Client: What surface of the target does this minibinder cover?

Consultant: A largely hydrophobic patch of helices, strands and loops, bordered by positively charged side chains. The target is an NAD dependent epimerase/dehydratase family protein from Actinobacteria bacterium ADurb.Bin346.

Client: Here is the target sequence: MIYGTPDDRNFSKMISFINKRGFFVVFGKGDNLIQPVHVEDVAGAIAAVIEKPATFGKTYEIPGRAPLKYKEMLEIVKSKLGRQFRIYYLPIGISRIAVKLYSRLVPSSSLKPDMIDRMEIDKAYSYENASEDFGYEPMPFETGIEKFIKHLEKN

And here is the 63-residue starting binder: MSKKEKKIEKLFKKYAKEIEGMDPDDIMDYVEKKMDEIADDESEEALEAQSLLITIALAVENQ

Predicted starting complex, target first:
Amino acid sequence: MIYGTPDDRNFSKMISFINKRGFFVVFGKGDNLIQPVHVEDVAGAIAAVIEKPATFGKTYEIPGRAPLKYKEMLEIVKSKLGRQFRIYYLPIGISRIAVKLYSRLVPSSSLKPDMIDRMEIDKAYSYENASEDFGYEPMPFETGIEKFIKHLEKN
Amino acid sequence: MSKKEKKIEKLFKKYAKEIEGMDPDDIMDYVEKKMDEIADDESEEALEAQSLLITIALAVENQ
Repeated sequence: MIYGTPDDRNFSKMISFINKRGFFVVFGKGDNLIQPVHVEDVAGAIAAVIEKPATFGKTYEIPGRAPLKYKEMLEIVKSKLGRQFRIYYLPIGISRIAVKLYSRLVPSSSLKPDMIDRMEIDKAYSYENASEDFGYEPMPFETGIEKFIKHLEKN
Repeated sequence: MSKKEKKIEKLFKKYAKEIEGMDPDDIMDYVEKKMDEIADDESEEALEAQSLLITIALAVENQ
């Protein structure tokens, strides 16, 4: 997951919701792994491989520095926003029932129960080949998300 | 429909009646207030209420 662009639809929506409503919601326990990569690190990797013929014709994983539990990622975001807000961890089973009932009772709703089910896929990657071949060294998520939040605050 | 689903449906209808006639921003304020009242309650009933309230909020935000 790449973040840090002006039109980011992942962290921008999350931060906007938190700023407006003062809370956030996670379906499940937030134990699934993600490995967000800052757009500047992606751009740096592209620039580095263009200049190094030894990388030509190879495929690289260019993830963020480390896989994080989703709940750990949220605690980092909370720390960098400098705001107190509550994170509600809701049971998937109950939440699925609630969405199912809502969609049946309000047929015009676009909500569907399977929207709840997508949260638990682990995503973790190694960048050892990129590090060895072109010195890929992505920033820690704490550094990258802080840069992004500061960017949002200026706009 | 299961016994649990009937219980949740009854609670949903209660919330639906309480928010009847509210515009979206008033509904969101209602949800925020109700969520805060039960935020520290870990009972099954509180989790059911939270899930319904959040479902209402998601529906409002996606209109």

How is each substitution judged?

Consultant: Each step alters the baseline, meaning the best binder so far, and is compared with it. All structures and binding outcomes here are computational estimates, with no measurement behind them.

Client: What does A59→I do in the binder's third helix?

Consultant: Predicted affinity decreases. Alanine rests against target Y102 and L111, whereas the isoleucine variant cannot be placed reliably. A branched side chain may fit poorly there.

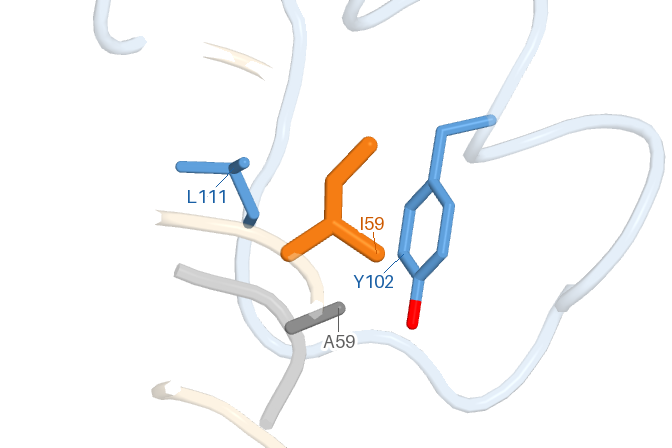
A59→I beside target Y102 and L111, with the old side chain gray, the new one orange and target residues blue. These views use one predicted model apiece and draw its polar contacts as dashes; a bond that most other predictions lack is treated as absent in the text.

Client: And F12→W, in the first helix?

Consultant: Predicted affinity is about the same, so F12 stays. Tryptophan keeps the contacts with target Y102 and L105 and reaches V106 too. The larger ring seems to fit without adding a clear benefit.

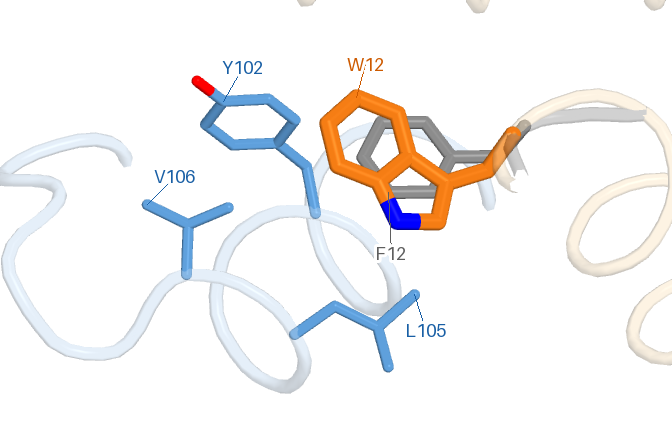
F12→W with target Y102, L105 and V106.

Client: What about A59→Y?

Consultant: Predicted affinity is lower. Tyrosine still meets target Y102 but trades L111 for V106, and binder E32 and A39 each lose some packing. The ring's bulk may shift how the binder sits.

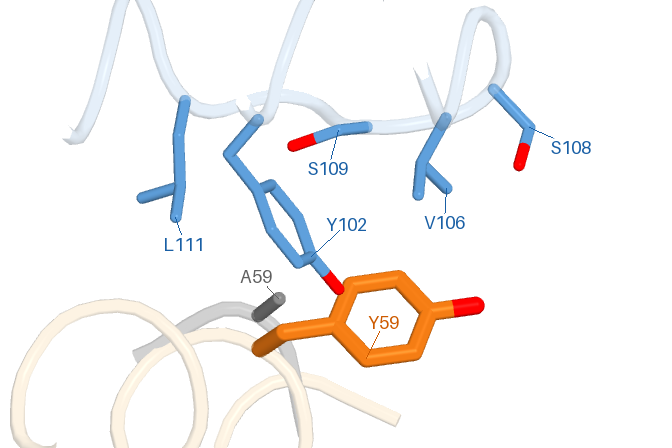
A59→Y among target Y102, V106, S108, S109 and L111.

Client: How does E5→K/V31→I/T55→A fare, with a substitution in each helix?

Consultant: Predicted affinity decreases sharply, and no dependable binding arrangement emerges. In the baseline, E5 forms a salt bridge with target K100, T55 lies against target A98, V99 and Y102, and V31 has no consistent target contact. Charge reversal or lost packing could be responsible, but their effects cannot be separated.

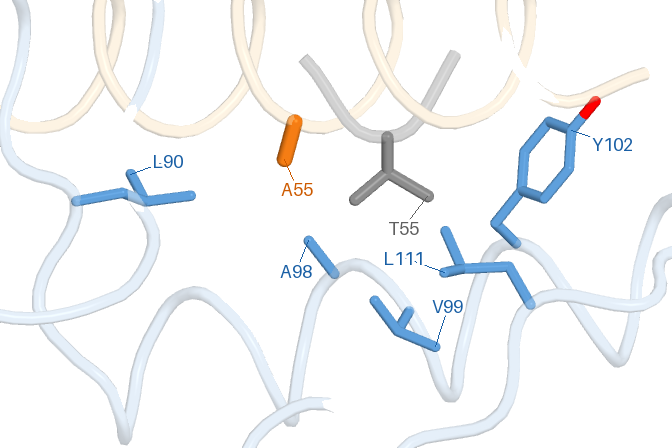
T55→A with target L90, A98, V99, Y102 and L111.

Client: What happens with M28→A, in the second helix?

Consultant: Predicted affinity decreases. Methionine lies along target R21, which alanine scarcely reaches, and binder E32 loses its contacts with target R21 and F23. A new salt bridge from binder E61 to target K20 apparently cannot compensate.

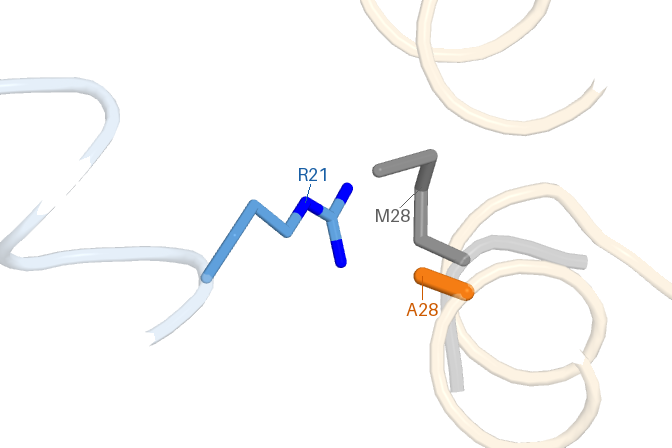
M28→A next to target R21.

Client: And E32→R, one helical turn along?

Consultant: Predicted affinity increases, and R32 enters the baseline. Arginine keeps the contact with target F23 but gives up glutamate's packing and salt bridge with target R21. Meanwhile, binder M28 reaches target F17, and binder D36 forms a hydrogen bond with target Y88. These neighboring gains may outweigh the lost charge pair.

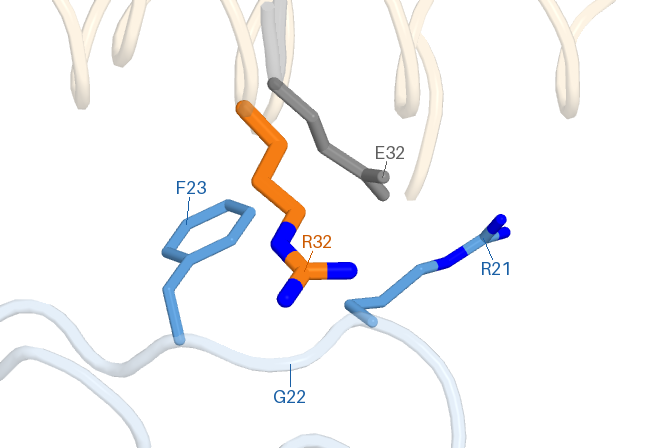
E32→R with target R21, G22 and F23.

Client: What does E5→W do?

Consultant: Predicted affinity is much lower, and the binder's placement becomes uncertain. Tryptophan cannot reproduce the salt bridge to target K100. Together with the earlier lysine variant, this suggests that negative charge is useful here.

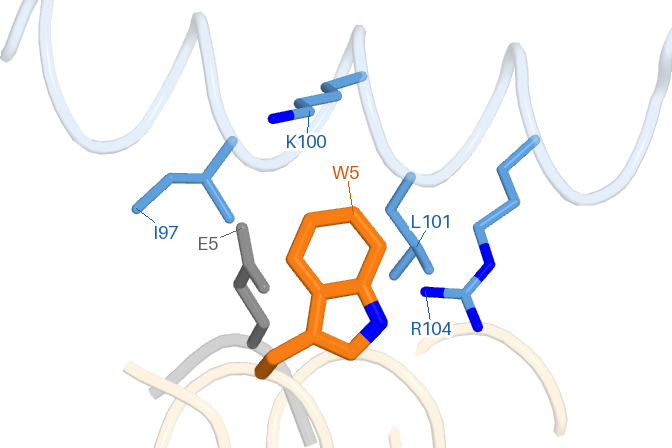
E5→W near target I97, K100, L101 and R104.

Client: How about A59→M?

Consultant: Predicted affinity decreases steeply. Methionine touches target Y102 and L111 just as alanine does, but binder S51 loses its hydrogen bond to target S95. The longer side chain may nudge the third helix out of position.

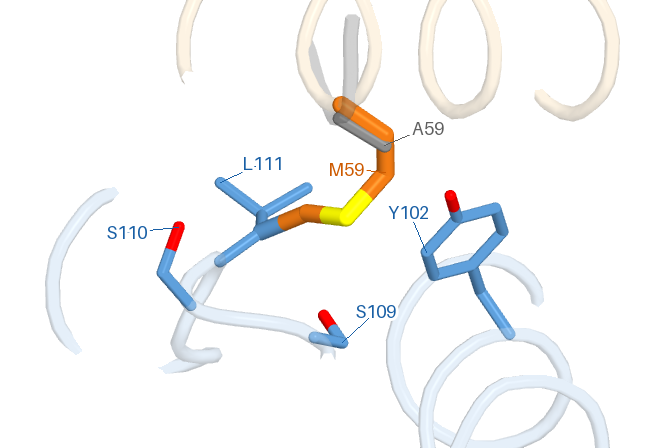
A59→M beside target Y102, S109, S110 and L111.

Client: And A39→G/L47→F/E61→Y, spanning a loop and the third helix?

Consultant: Predicted affinity is far lower, with no trustworthy model of the complex. In the baseline, A39 meets target R86 and Y88, L47 meets target P91, and E61 touches target F17 while pairing with R21. A looser loop, added bulk or the missing charge could each contribute.

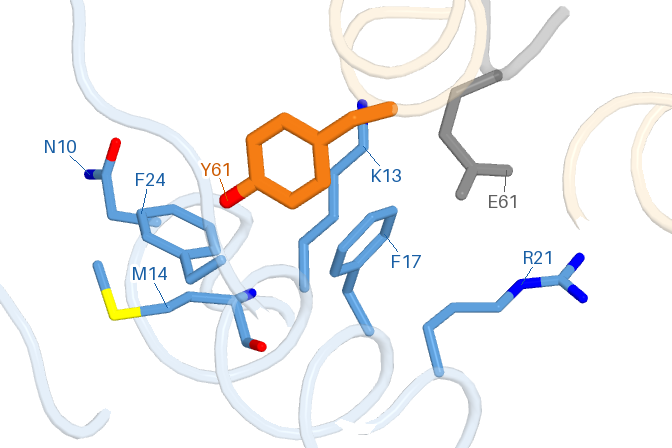
E61→Y with nearby target residues, including K13, F17 and R21.

Client: What comes of D36→E, in the second helix?

Consultant: Predicted affinity is higher, so E36 is carried forward. The hydrogen bond with target Y88 now involves the backbone, and binder E9 gains contact with target L105. Glutamate's extra reach may allow better geometry with the same charge.

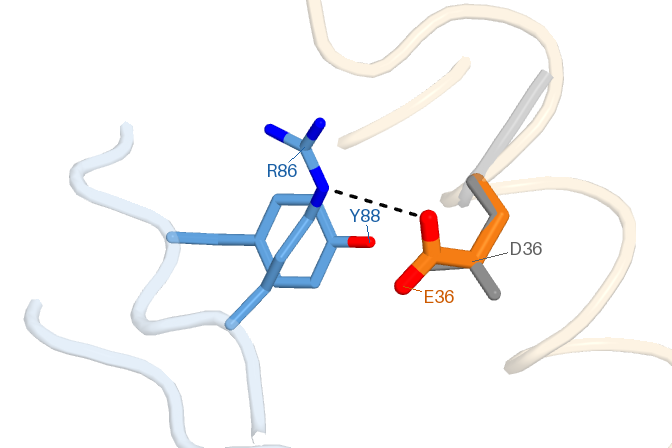
D36→E alongside target R86 and Y88.

Client: What about E9→F, in the first helix?

Consultant: Predicted affinity decreases, and the binder sits differently. Position 9 leaves target L105 and only grazes target L90. An added aromatic ring may encourage another orientation on this hydrophobic surface.

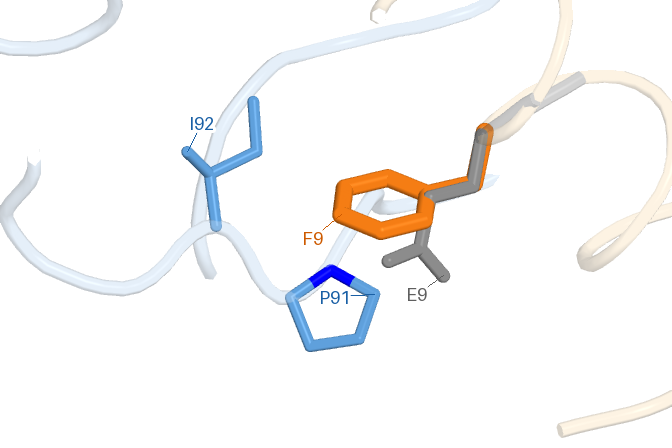
E9→F near target P91 and I92, with the old binder overlaid on the new pose.

Client: And K34→E, in the second helix?

Consultant: Predicted affinity is essentially unchanged, and K34 remains. Neither side chain consistently engages the target, which probably explains why reversing the charge matters little, although binder E9 loses its contact with target L105.

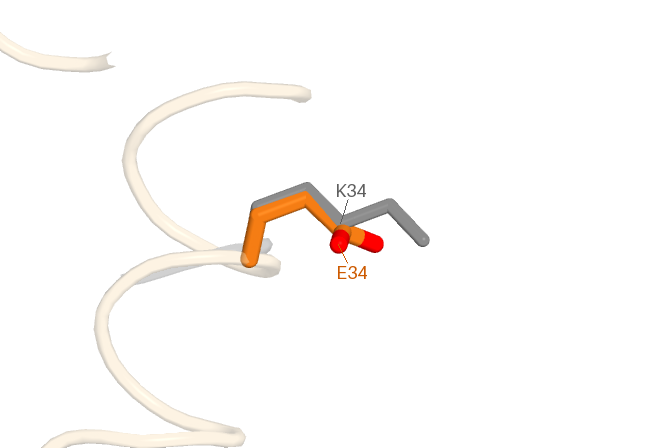
K34→E, with no target residue close enough to draw.

Client: How does E9→Y/L47→M/I56→M turn out?

Consultant: This step gives lower predicted affinity and a different binding arrangement. Position 9 moves from target L105 to the fringe of L90 and P91, position 47 from target P91 to F17, R21 and F23, and position 56 from the edge of target Y102 to F27. The rearrangement echoes the other aromatic at position 9, though either methionine could contribute.

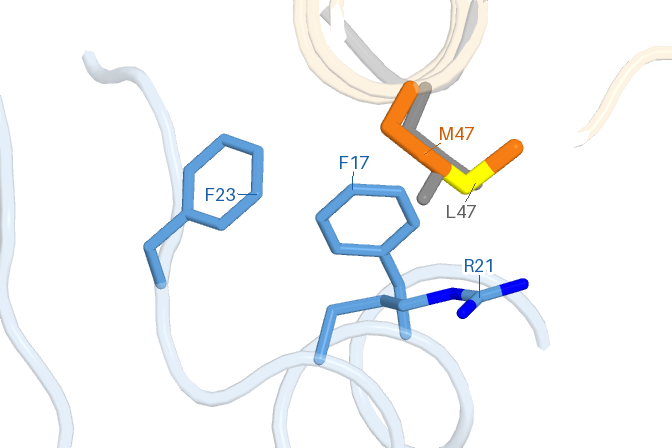
L47→M with target F17, R21 and F23, the old binder superimposed on the new pose.

Client: What does Q50→F do in the third helix?

Consultant: Predicted affinity decreases greatly. Glutamine lies against target L90, while the phenylalanine variant has no reliable placement. Despite that hydrophobic neighbor, the site may prefer a flexible chain with a polar tip.

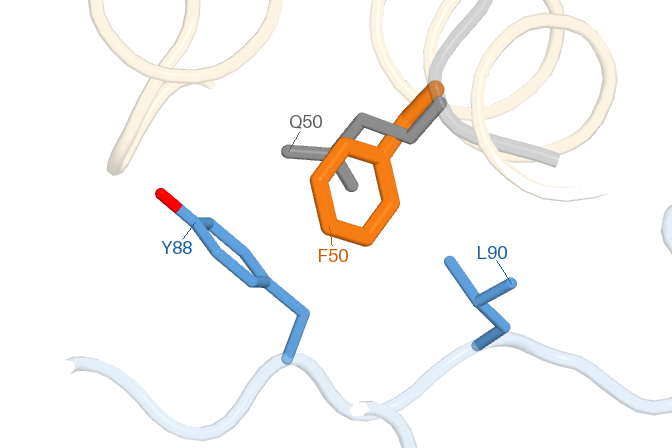
Q50→F beside target Y88 and L90.

Client: And L47→V?

Consultant: Predicted affinity holds roughly steady, so the baseline keeps leucine. Both side chains contact target P91, suggesting that a smaller hydrophobic group suffices.

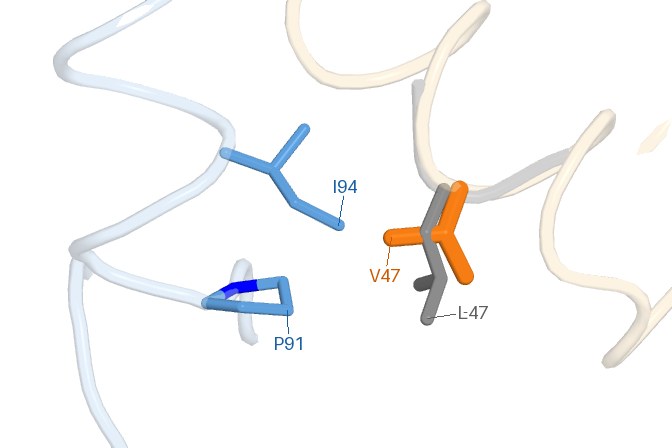
L47→V with target P91 and I94.

Client: What happens with F12→Y/Q50→K/L52→M?

Consultant: Predicted affinity increases, and all three join the baseline. Y12 retains target Y102 and L105 and adds V106, K50 maintains the contact with target L90, and M52 settles against target A98, which leucine only brushes. Binder I8 also reaches A98. Fuller packing along this target helix may explain the gain, but no single substitution can take the credit.

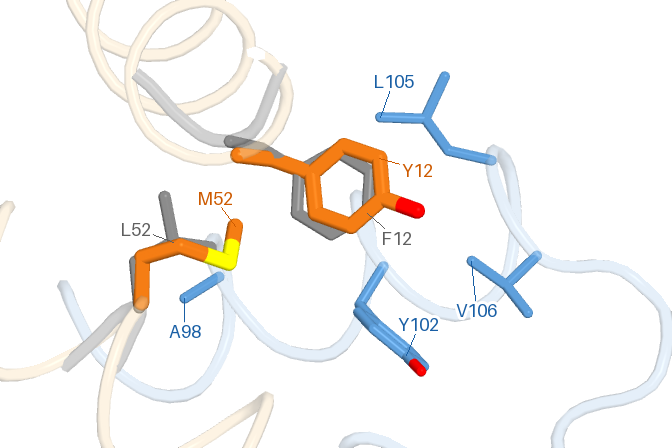
F12→Y/L52→M with target A98, Y102, L105 and V106.

Client: How about E9→P/E36→L/A59→D?

Consultant: Predicted affinity is about level, so none is kept. Position 9 shifts from target L105 to L101. L36 makes a backbone hydrogen bond with target Y88, which E36 only skims in this baseline. D59 preserves alanine's packing and adds hydrogen bonds to target Y102 and S109. Elsewhere, binder L47 and N62 gain contacts while A39, E48 and T55 lose some, so the effects may cancel.

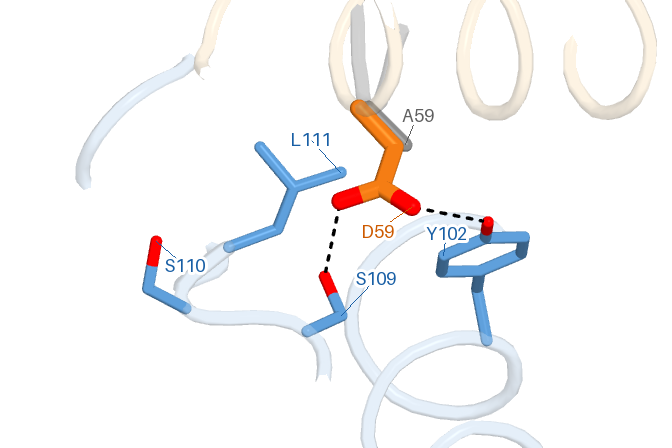
A59→D among target Y102, S109, S110 and L111.

Client: And E48→Q, in the third helix?

Consultant: Predicted affinity hardly moves, and E48 stays. Glutamine makes only glancing contact with target I94, where glutamate sits more closely, so neither that packing nor the charge appears critical.

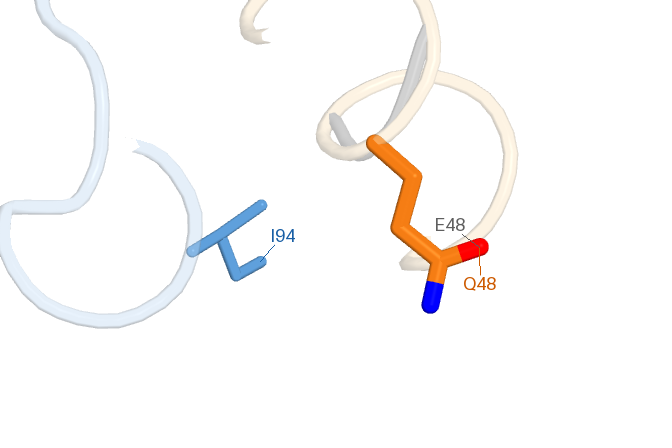
E48→Q next to target I94.

Client: Which design is best overall?

Consultant: The one carrying F12→Y/E32→R/D36→E/Q50→K/L52→M, whose predicted affinity is much higher than the starting binder's and whose interface is modelled with confidence. Its sequence is: MSKKEKKIEKLYKKYAKEIEGMDPDDIMDYVRKKMEEIADDESEEALEAKSMLITIALAVENQ

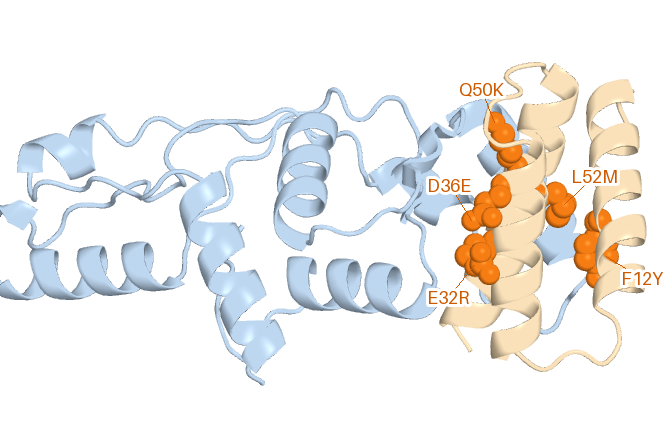
The whole final complex, with the target pale blue, the binder pale orange and side chains that differ from the start as orange spheres.

Client: So what does this target want from a binder?

Consultant: The predictions favor a closely fitted, mostly hydrophobic third helix. Binder I54 and L58 cover target F23, V25, F27, L90 and L111, while binder M52, T55 and A59 follow the target helix around A98 and Y102. Small, polar S51 supplies a hydrogen bond to target S95. From the first helix, aliphatic I8 and an aromatic at position 12 extend the packing.

Around that core, they favor methionine at binder position 28, arginine at 32, glutamate over aspartate at 36, and a flexible, polar-tipped chain at 50. Acidic binder residues meet the positive rim, with D25 and E61 pairing with target R21, and D40 with target R86. Binder E5 also seems worth keeping, although its salt bridge is not among the final contacts.

They disfavor aromatics at binder positions 5, 9 and 50, trimming M28 to alanine, and isoleucine, methionine or tyrosine at 59. That position appears to suit a compact side chain: alanine, or aspartate in the one combination tried.